Engineer: An aspartate sits among the leucines and methionines on a helical face of our target, a bAvd-like domain-containing protein from unclassified Candidatus Hydrogenedentes. The binder is a nanobody, and numbering runs sequentially along each chain rather than by an antibody scheme.

The target is: MNTPEIKNSDVRELRALTAWMEFLAWLLPTTEKFPKKARLTLTNRIDNLALDVAMTLTEGQYSKAPRGHIREANLLLTQLRLLLRLSHTLAFLPHKQYEYASRKIDEVGRMLGAWGKAGEKAEG

The starting nanobody is: QVQLVESGGGSVQPGGSLRLSCVVSGYDFKILFSGWFRQVPGKGLEWVSGIFSSNGRTYYADSVKGRFTISQDNAKNTVYLQMNSLKPEDTAMYYCAAFVLALDTGKVYEYWGKGTQVTVSS

Predicted starting complex, target first:
Amino acid sequence: MNTPEIKNSDVRELRALTAWMEFLAWLLPTTEKFPKKARLTLTNRIDNLALDVAMTLTEGQYSKAPRGHIREANLLLTQLRLLLRLSHTLAFLPHKQYEYASRKIDEVGRMLGAWGKAGEKAEG
Amino acid sequence: QVQLVESGGGSVQPGGSLRLSCVVSGYDFKILFSGWFRQVPGKGLEWVSGIFSSNGRTYYADSVKGRFTISQDNAKNTVYLQMNSLKPEDTAMYYCAAFVLALDTGKVYEYWGKGTQVTVSS
Repeated sequence: MNTPEIKNSDVRELRALTAWMEFLAWLLPTTEKFPKKARLTLTNRIDNLALDVAMTLTEGQYSKAPRGHIREANLLLTQLRLLLRLSHTLAFLPHKQYEYASRKIDEVGRMLGAWGKAGEKAEG
Repeated sequence: QVQLVESGGGSVQPGGSLRLSCVVSGYDFKILFSGWFRQVPGKGLEWVSGIFSSNGRTYYADSVKGRFTISQDNAKNTVYLQMNSLKPEDTAMYYCAAFVLALDTGKVYEYWGKGTQVTVSS
């Protein structure tokens, strides 16, 4: 074993961050292909929101009280869904890619919901 | 396979500075996100700082904000942590970690270094 033992009693927390990083590996190249006129505004905002989700999940994963991080991540996901819908409406994001992104965001959202319930029981 | 090797740890007096380096080596990879974590024996792992390779955006734990600076040299696949105004509370084993895209498979893997010790004492 080459790493320290990570004390995380909820495997779903680890899976959420890993799942999100895999989504980022797809998302960042995808938004890079948006028209140049959108890159300083829409692409930048989408990328920053998605990166902020990753950091919020990282902070939550190593926190003893992650409830605030979970709430913040959910707010960021909501904003990201809105911008991805706008990207689809503007025809920057084809329907197939929009559906893929929506499914991945929903998957992580479900992981956050499960994580929040486990934290309430552990704290309560 | 990708390997992370930290260096630059050591002993310093309170108020001193150290610069940690994390060299990422391997074949057909791209670093997506890398960062520093620390652990005091008997305590949990604490996230310290992170940086996204694509745009250089940086993040810091509140406990180190304003004192530590993370940076990267993508040409050398190296991530740095400049630690200023060190306090005894910063004493810990410091680990580099990265999320890495394997270009041959398209999958993302999480890699960790073995750590470098930082000791801040009189």

How does it meet that aspartate, D52?

Analyst: Every structure here is modelled, and every effect on binding reflects a computed interface score rather than an experiment. The binder's R57 forms a salt bridge with target D52, and its Y59 makes a hydrogen bond to it. Nearby, the binder's F33 lies against target M21 and M55, while framework residues cover target T58, E59 and Y62. This design is our first baseline.

Engineer: What happens with F52M+R57H, both in CDR2?

Analyst: That candidate is far inferior by the score. In the baseline, F52 rests against target L51, A54 and M55, and R57 adds a hydrogen bond to target N48 to its salt bridge. Methionine lacks the flat ring, and histidine is shorter than arginine and mostly uncharged. The variant has no reliable placement, and neither change can be blamed individually.

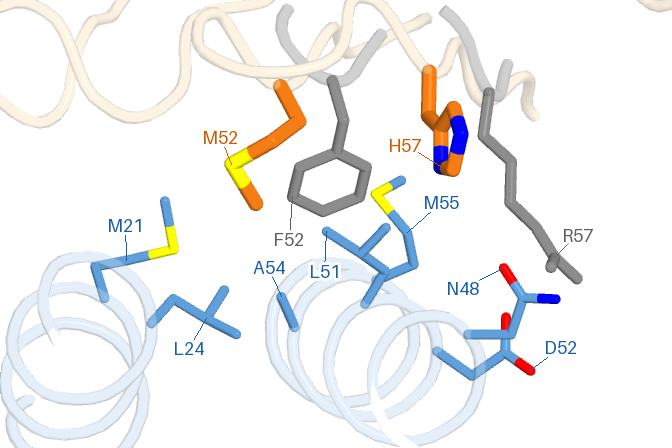
F52M+R57H is shown near target N48, L51, D52 and M55, with old side chains gray, new ones orange and target residues blue. Each close-up shows one of several predicted models, with close polar atoms joined by dashes; some don't hold up in repeat predictions, and the text doesn't count them.

Engineer: And Y59L, also in CDR2?

Analyst: It is predicted to impair binding, so the baseline stays. Tyrosine touches target M55 while hydrogen bonding to D52. Leucine is hydrophobic but has no hydroxyl for that bond, a plausible cost, though the model is too uncertain to show its contacts.

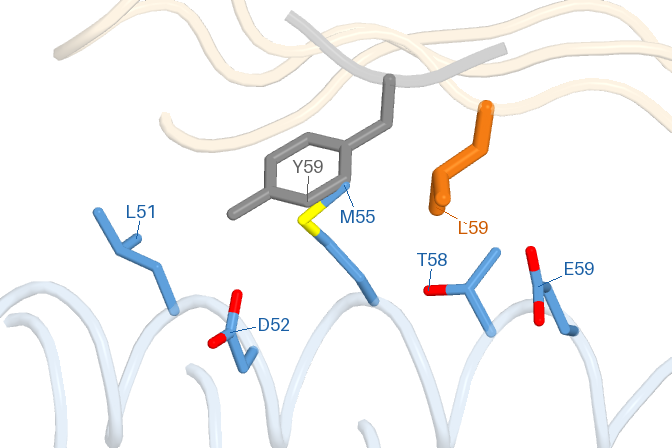
Y59L appears with target L51, D52, M55, T58 and E59.

Engineer: How does F52R fare?

Analyst: It comes out far behind in the prediction. A charged, flexible side chain replaces the ring lying on target L51, A54 and M55. No dependable pose emerges, but I infer that this nonpolar patch suits arginine poorly, even with target D52 nearby.

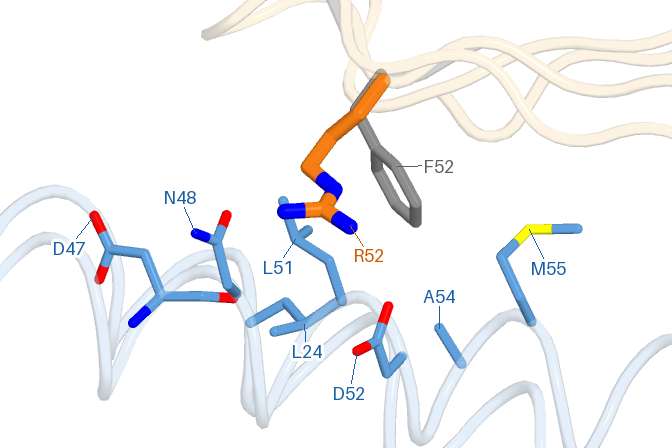
F52R is laid onto the earlier design's pose, beside target L51, D52, A54 and M55.

Engineer: What about Y59H+F99A?

Analyst: The pair is predicted to be severely damaging. Histidine shortens the side chain that reaches target D52, and alanine removes the CDR3 ring that covers target L17, T18 and M21. Either could matter, and the uncertain structure cannot separate them. We keep the starting design.

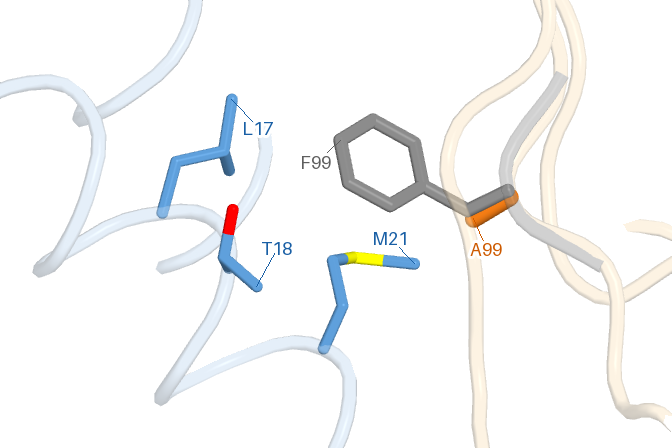
F99A is shown with target L17, T18 and M21, the variant laid onto the earlier design's pose.

Engineer: What does S54V+E110R do?

Analyst: It is predicted to improve binding and becomes the baseline. In CDR2, serine only grazes target L28, whereas valine settles against it, a natural hydrophobic pairing. In CDR3, glutamate brushes target T18 and Y62, and arginine has just a faint contact with Y62. The binder's L32 also gains contact with target M21. Valine offers the more visible explanation, but neither change is tested alone, so the credit stays with the pair.

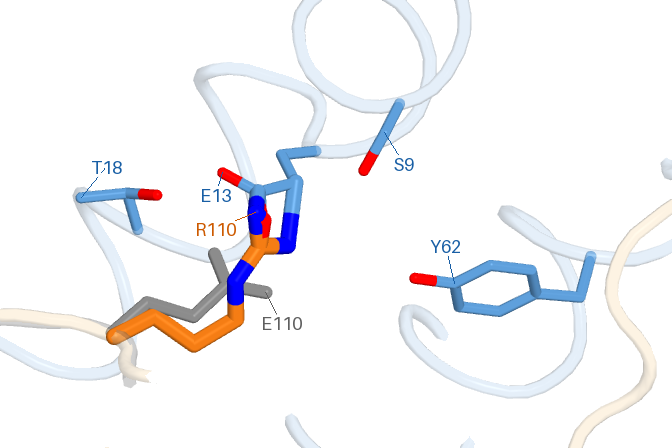
E110R is drawn with target S9, E13, T18 and Y62.

Engineer: On that baseline, how about F52L?

Analyst: The prediction puts it far behind. Phenylalanine here touches target L51 and A54, while leucine meets L51, D52 and M55 in a shifted pose. Some contacts appear, including a hydrogen bond from the binder's N55 to target N48. However, the binder's W47 loses target M55 and T58, and its L32 trades M21 for L28. Being hydrophobic seems insufficient at this position, where the ring may help seat the whole binder.

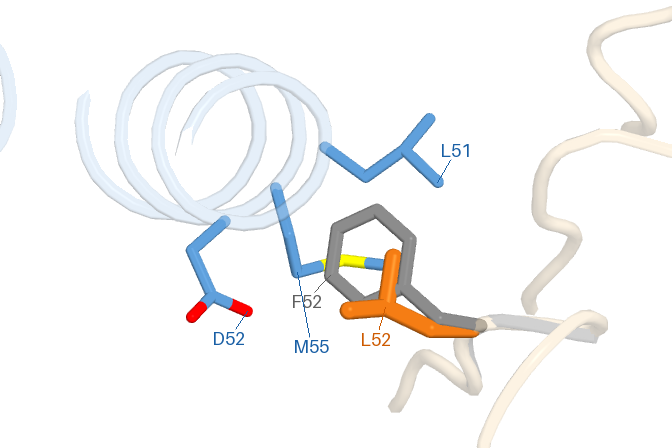
F52L is shown beside target L51, D52 and M55, with the old binder laid onto the new pose.

Engineer: Over in CDR1, what is the result of L32P?

Analyst: It is predicted to impair binding heavily, and we retain leucine, which leans on target M21. Proline has less reach and constrains the backbone, so it could lose that contact or distort the loop. The model cannot place this variant well enough to say.

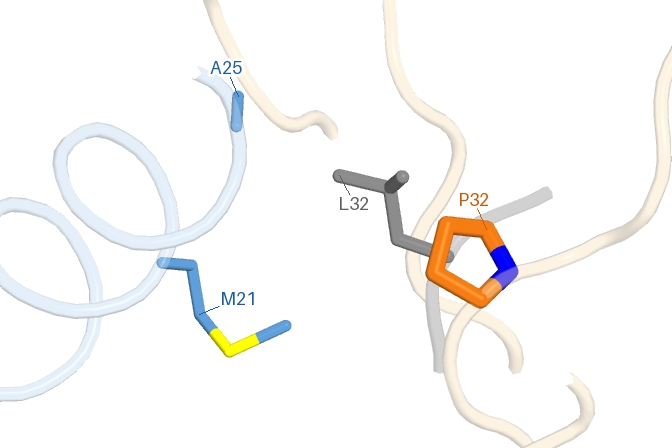
The view of L32P includes target M21 and A25.

Engineer: And L101V in CDR3?

Analyst: That is superior by the score, so it carries forward. Leucine sits against target A25, which the shorter valine hardly reaches. Elsewhere, the binder's N55 gains a hydrogen bond to target N48, and its framework W112 meets target P4. Trimming the side chain may let the binder settle differently, since the local contact alone doesn't explain the gain.

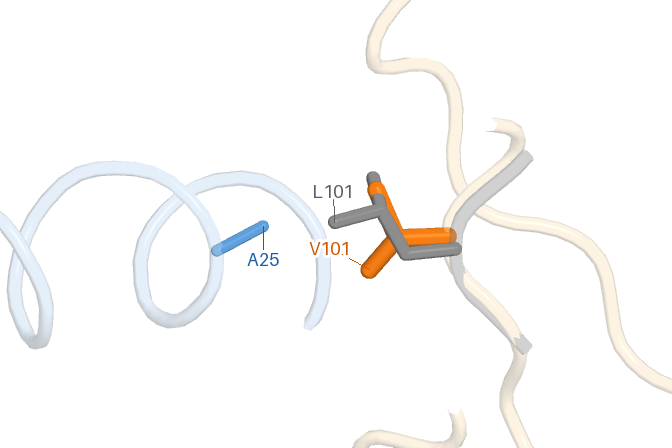
L101V is pictured next to target A25.

Engineer: What do we get from F33Y in CDR1?

Analyst: The change is predicted to be advantageous and joins the baseline. Both rings lie against target M21 and M55, whose flexible, sulfur-containing side chains generally pair well with aromatics. The added hydroxyl shows no new hydrogen bond, so the contacts leave the improvement unexplained.

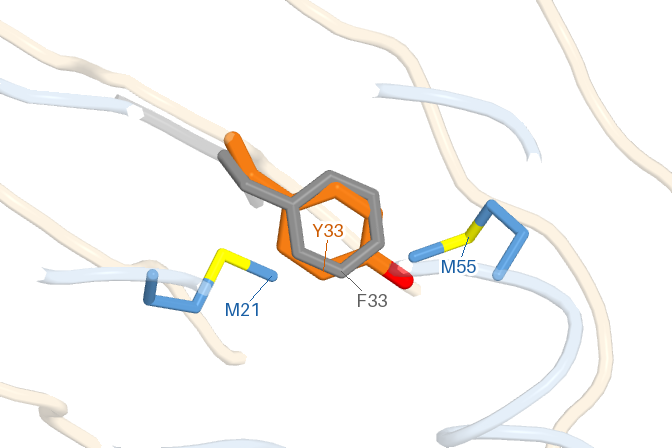
F33Y is displayed with target M21 and M55.

Engineer: How does R57Q compare?

Analyst: It comes out behind in the prediction and is dropped. Arginine now runs along target N48 and L51 and forms its salt bridge with D52. Neutral glutamine keeps only the L51 contact, and the binder's N55 loses its bond to N48. Polarity alone apparently cannot replace arginine's charge and reach.

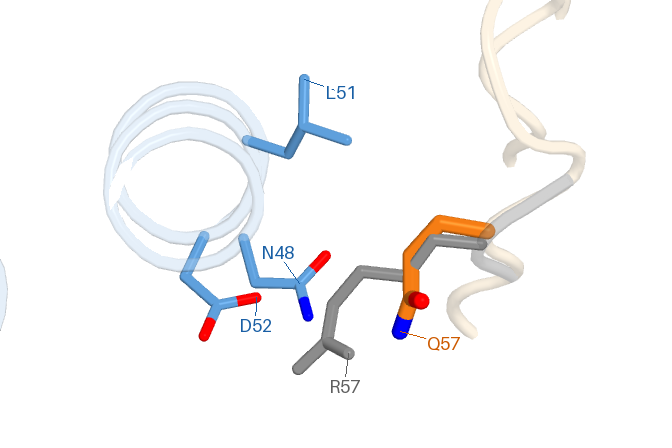
R57Q is shown alongside target N48, L51 and D52.

Engineer: What about A102S in CDR3?

Analyst: It is predicted to be tolerated, with essentially no difference. Neither alanine nor serine makes lasting contact with the target, which fits a neutral result. The baseline keeps alanine.

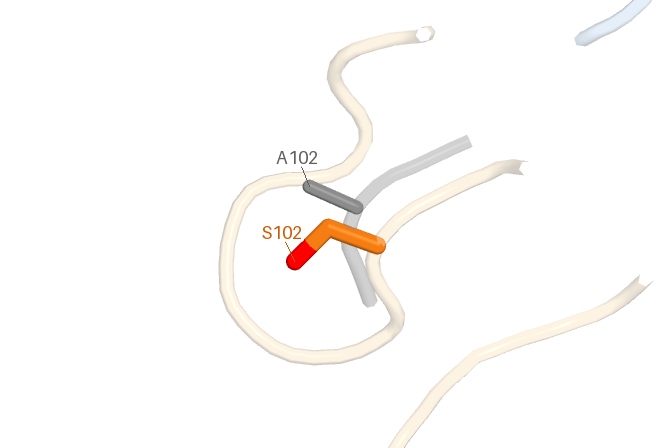
A102S is shown with no target residue close enough to draw.

Engineer: And L32F?

Analyst: By the score, it is greatly inferior. The baseline's leucine touches target M21 and L24, and phenylalanine extends that to A25 and L28. The binder's F37 gains target T58 and its R57 gains a hydrogen bond to target N48, while its N55 loses one. The broader contact doesn't account for the result, though the rigid ring may fit this spot awkwardly.

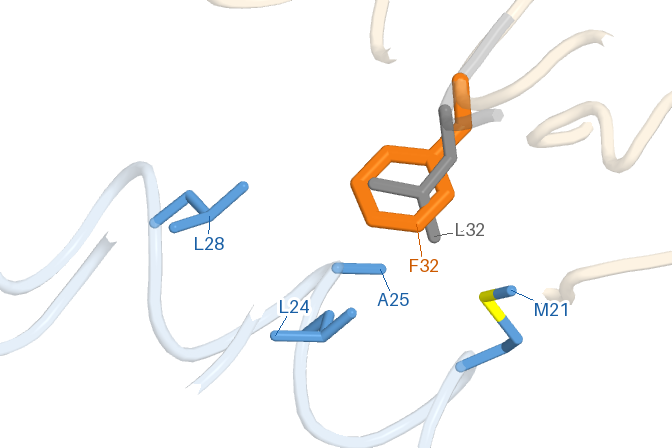
L32F appears among target M21, L24, A25 and L28.

Engineer: What does L32A give?

Analyst: It also falls far behind in the prediction. Alanine loses target L24 and scarcely reaches M21. The binder's W47 picks up target Y62, but its Y59 loses both the L51 contact and a hydrogen bond to the backbone of target D52. With proline, phenylalanine and alanine all faring poorly, I infer that leucine's particular size and shape matter. It stays.

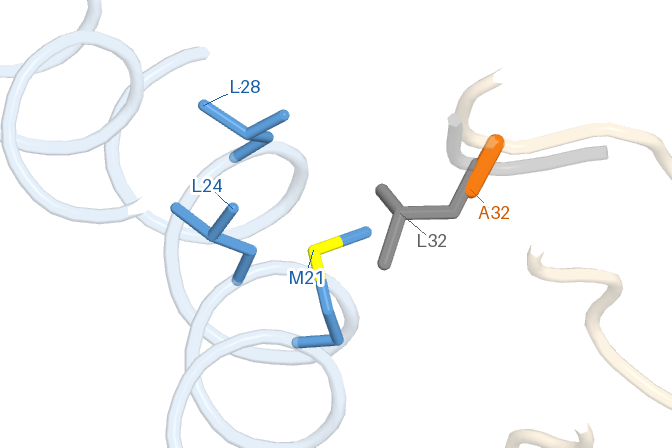
L32A is drawn near target M21, L24 and L28.

Engineer: How about R57W?

Analyst: Tryptophan is predicted to be very damaging and is not kept. It still touches target N48 but gives up L51 and the D52 salt bridge. The binder's N55 loses its bond to N48, and its Y59 loses L51 and the D52 backbone bond, although its W47 gains target Y62. Like glutamine, tryptophan lacks the charge, and its bulk may further unsettle its neighbors.

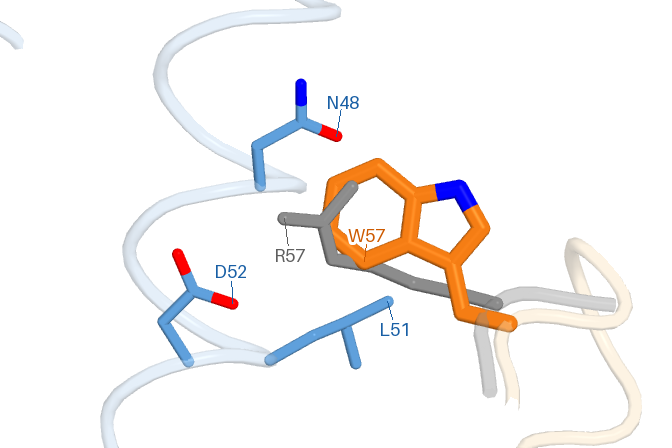
The close-up of R57W includes target N48, L51 and D52.

Engineer: And Y59S?

Analyst: It is predicted to impair binding sharply. Tyrosine lies across target L51, D52 and M55, hydrogen bonding to both the side chain and the backbone of D52. Serine retains only M55. The binder's Y33 also loses M55, and its N55 and R57 lose target N48, while W47 gains target Y62 and R57 gains M55. Leucine offers bulk without a hydroxyl and serine a hydroxyl without reach, so this position seems to need both.

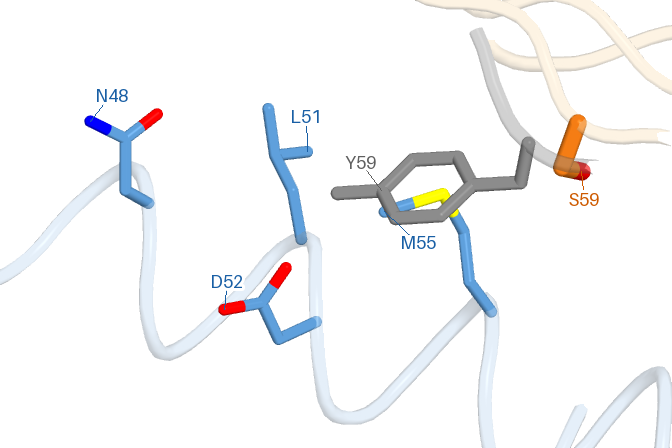
Y59S is pictured with target N48, L51, D52 and M55.

Engineer: Which design is best overall?

Analyst: The one carrying F33Y+S54V+L101V+E110R. It is far superior to the start by the score, and its interface is modelled with confidence.

Its sequence is: QVQLVESGGGSVQPGGSLRLSCVVSGYDFKILYSGWFRQVPGKGLEWVSGIFSVNGRTYYADSVKGRFTISQDNAKNTVYLQMNSLKPEDTAMYYCAAFVVALDTGKVYRYWGKGTQVTVSS

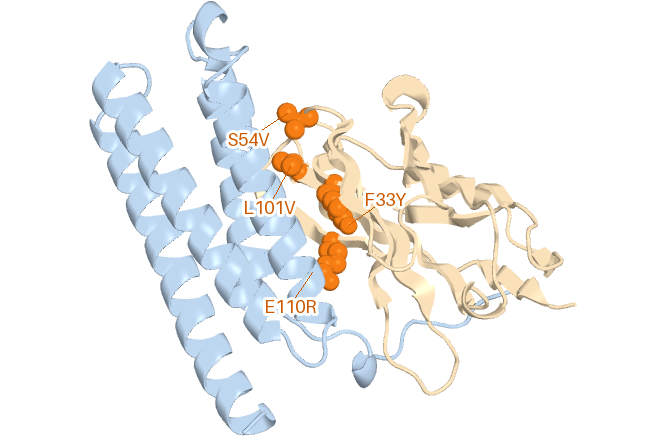
The whole final complex shows the target in pale blue, the binder in pale orange and the side chains that differ from the start as orange spheres.

Engineer: So what does this target want from a binder?

Analyst: The predictions favor a shaped hydrophobic surface beside a polar anchor. Target D52 is best served by the binder's R57, with its long, positive side chain, and Y59, with its ring and hydroxyl. The binder's N55 adds a hydrogen bond to target N48.

For the nonpolar surface, they favor phenylalanine at binder position 52 against target M21, L51 and M55, tyrosine at 33 against both methionines, and leucine at 32 against M21 and L24. Valine is preferred to leucine at 101. The binder's V54, on target L28, and R110, which hydrogen bonds to target Y62 in the final model, are supported only as a pair.

The binder's F99 and V108 also cover target M21, and its framework F37, L45 and W47 cover the stretch from target M55 to Y62, though none is tested alone. The predictions argue against removing the charge at binder position 57, replacing the aromatics at 52 or 59, or putting a smaller, bulkier or backbone-constraining residue at 32.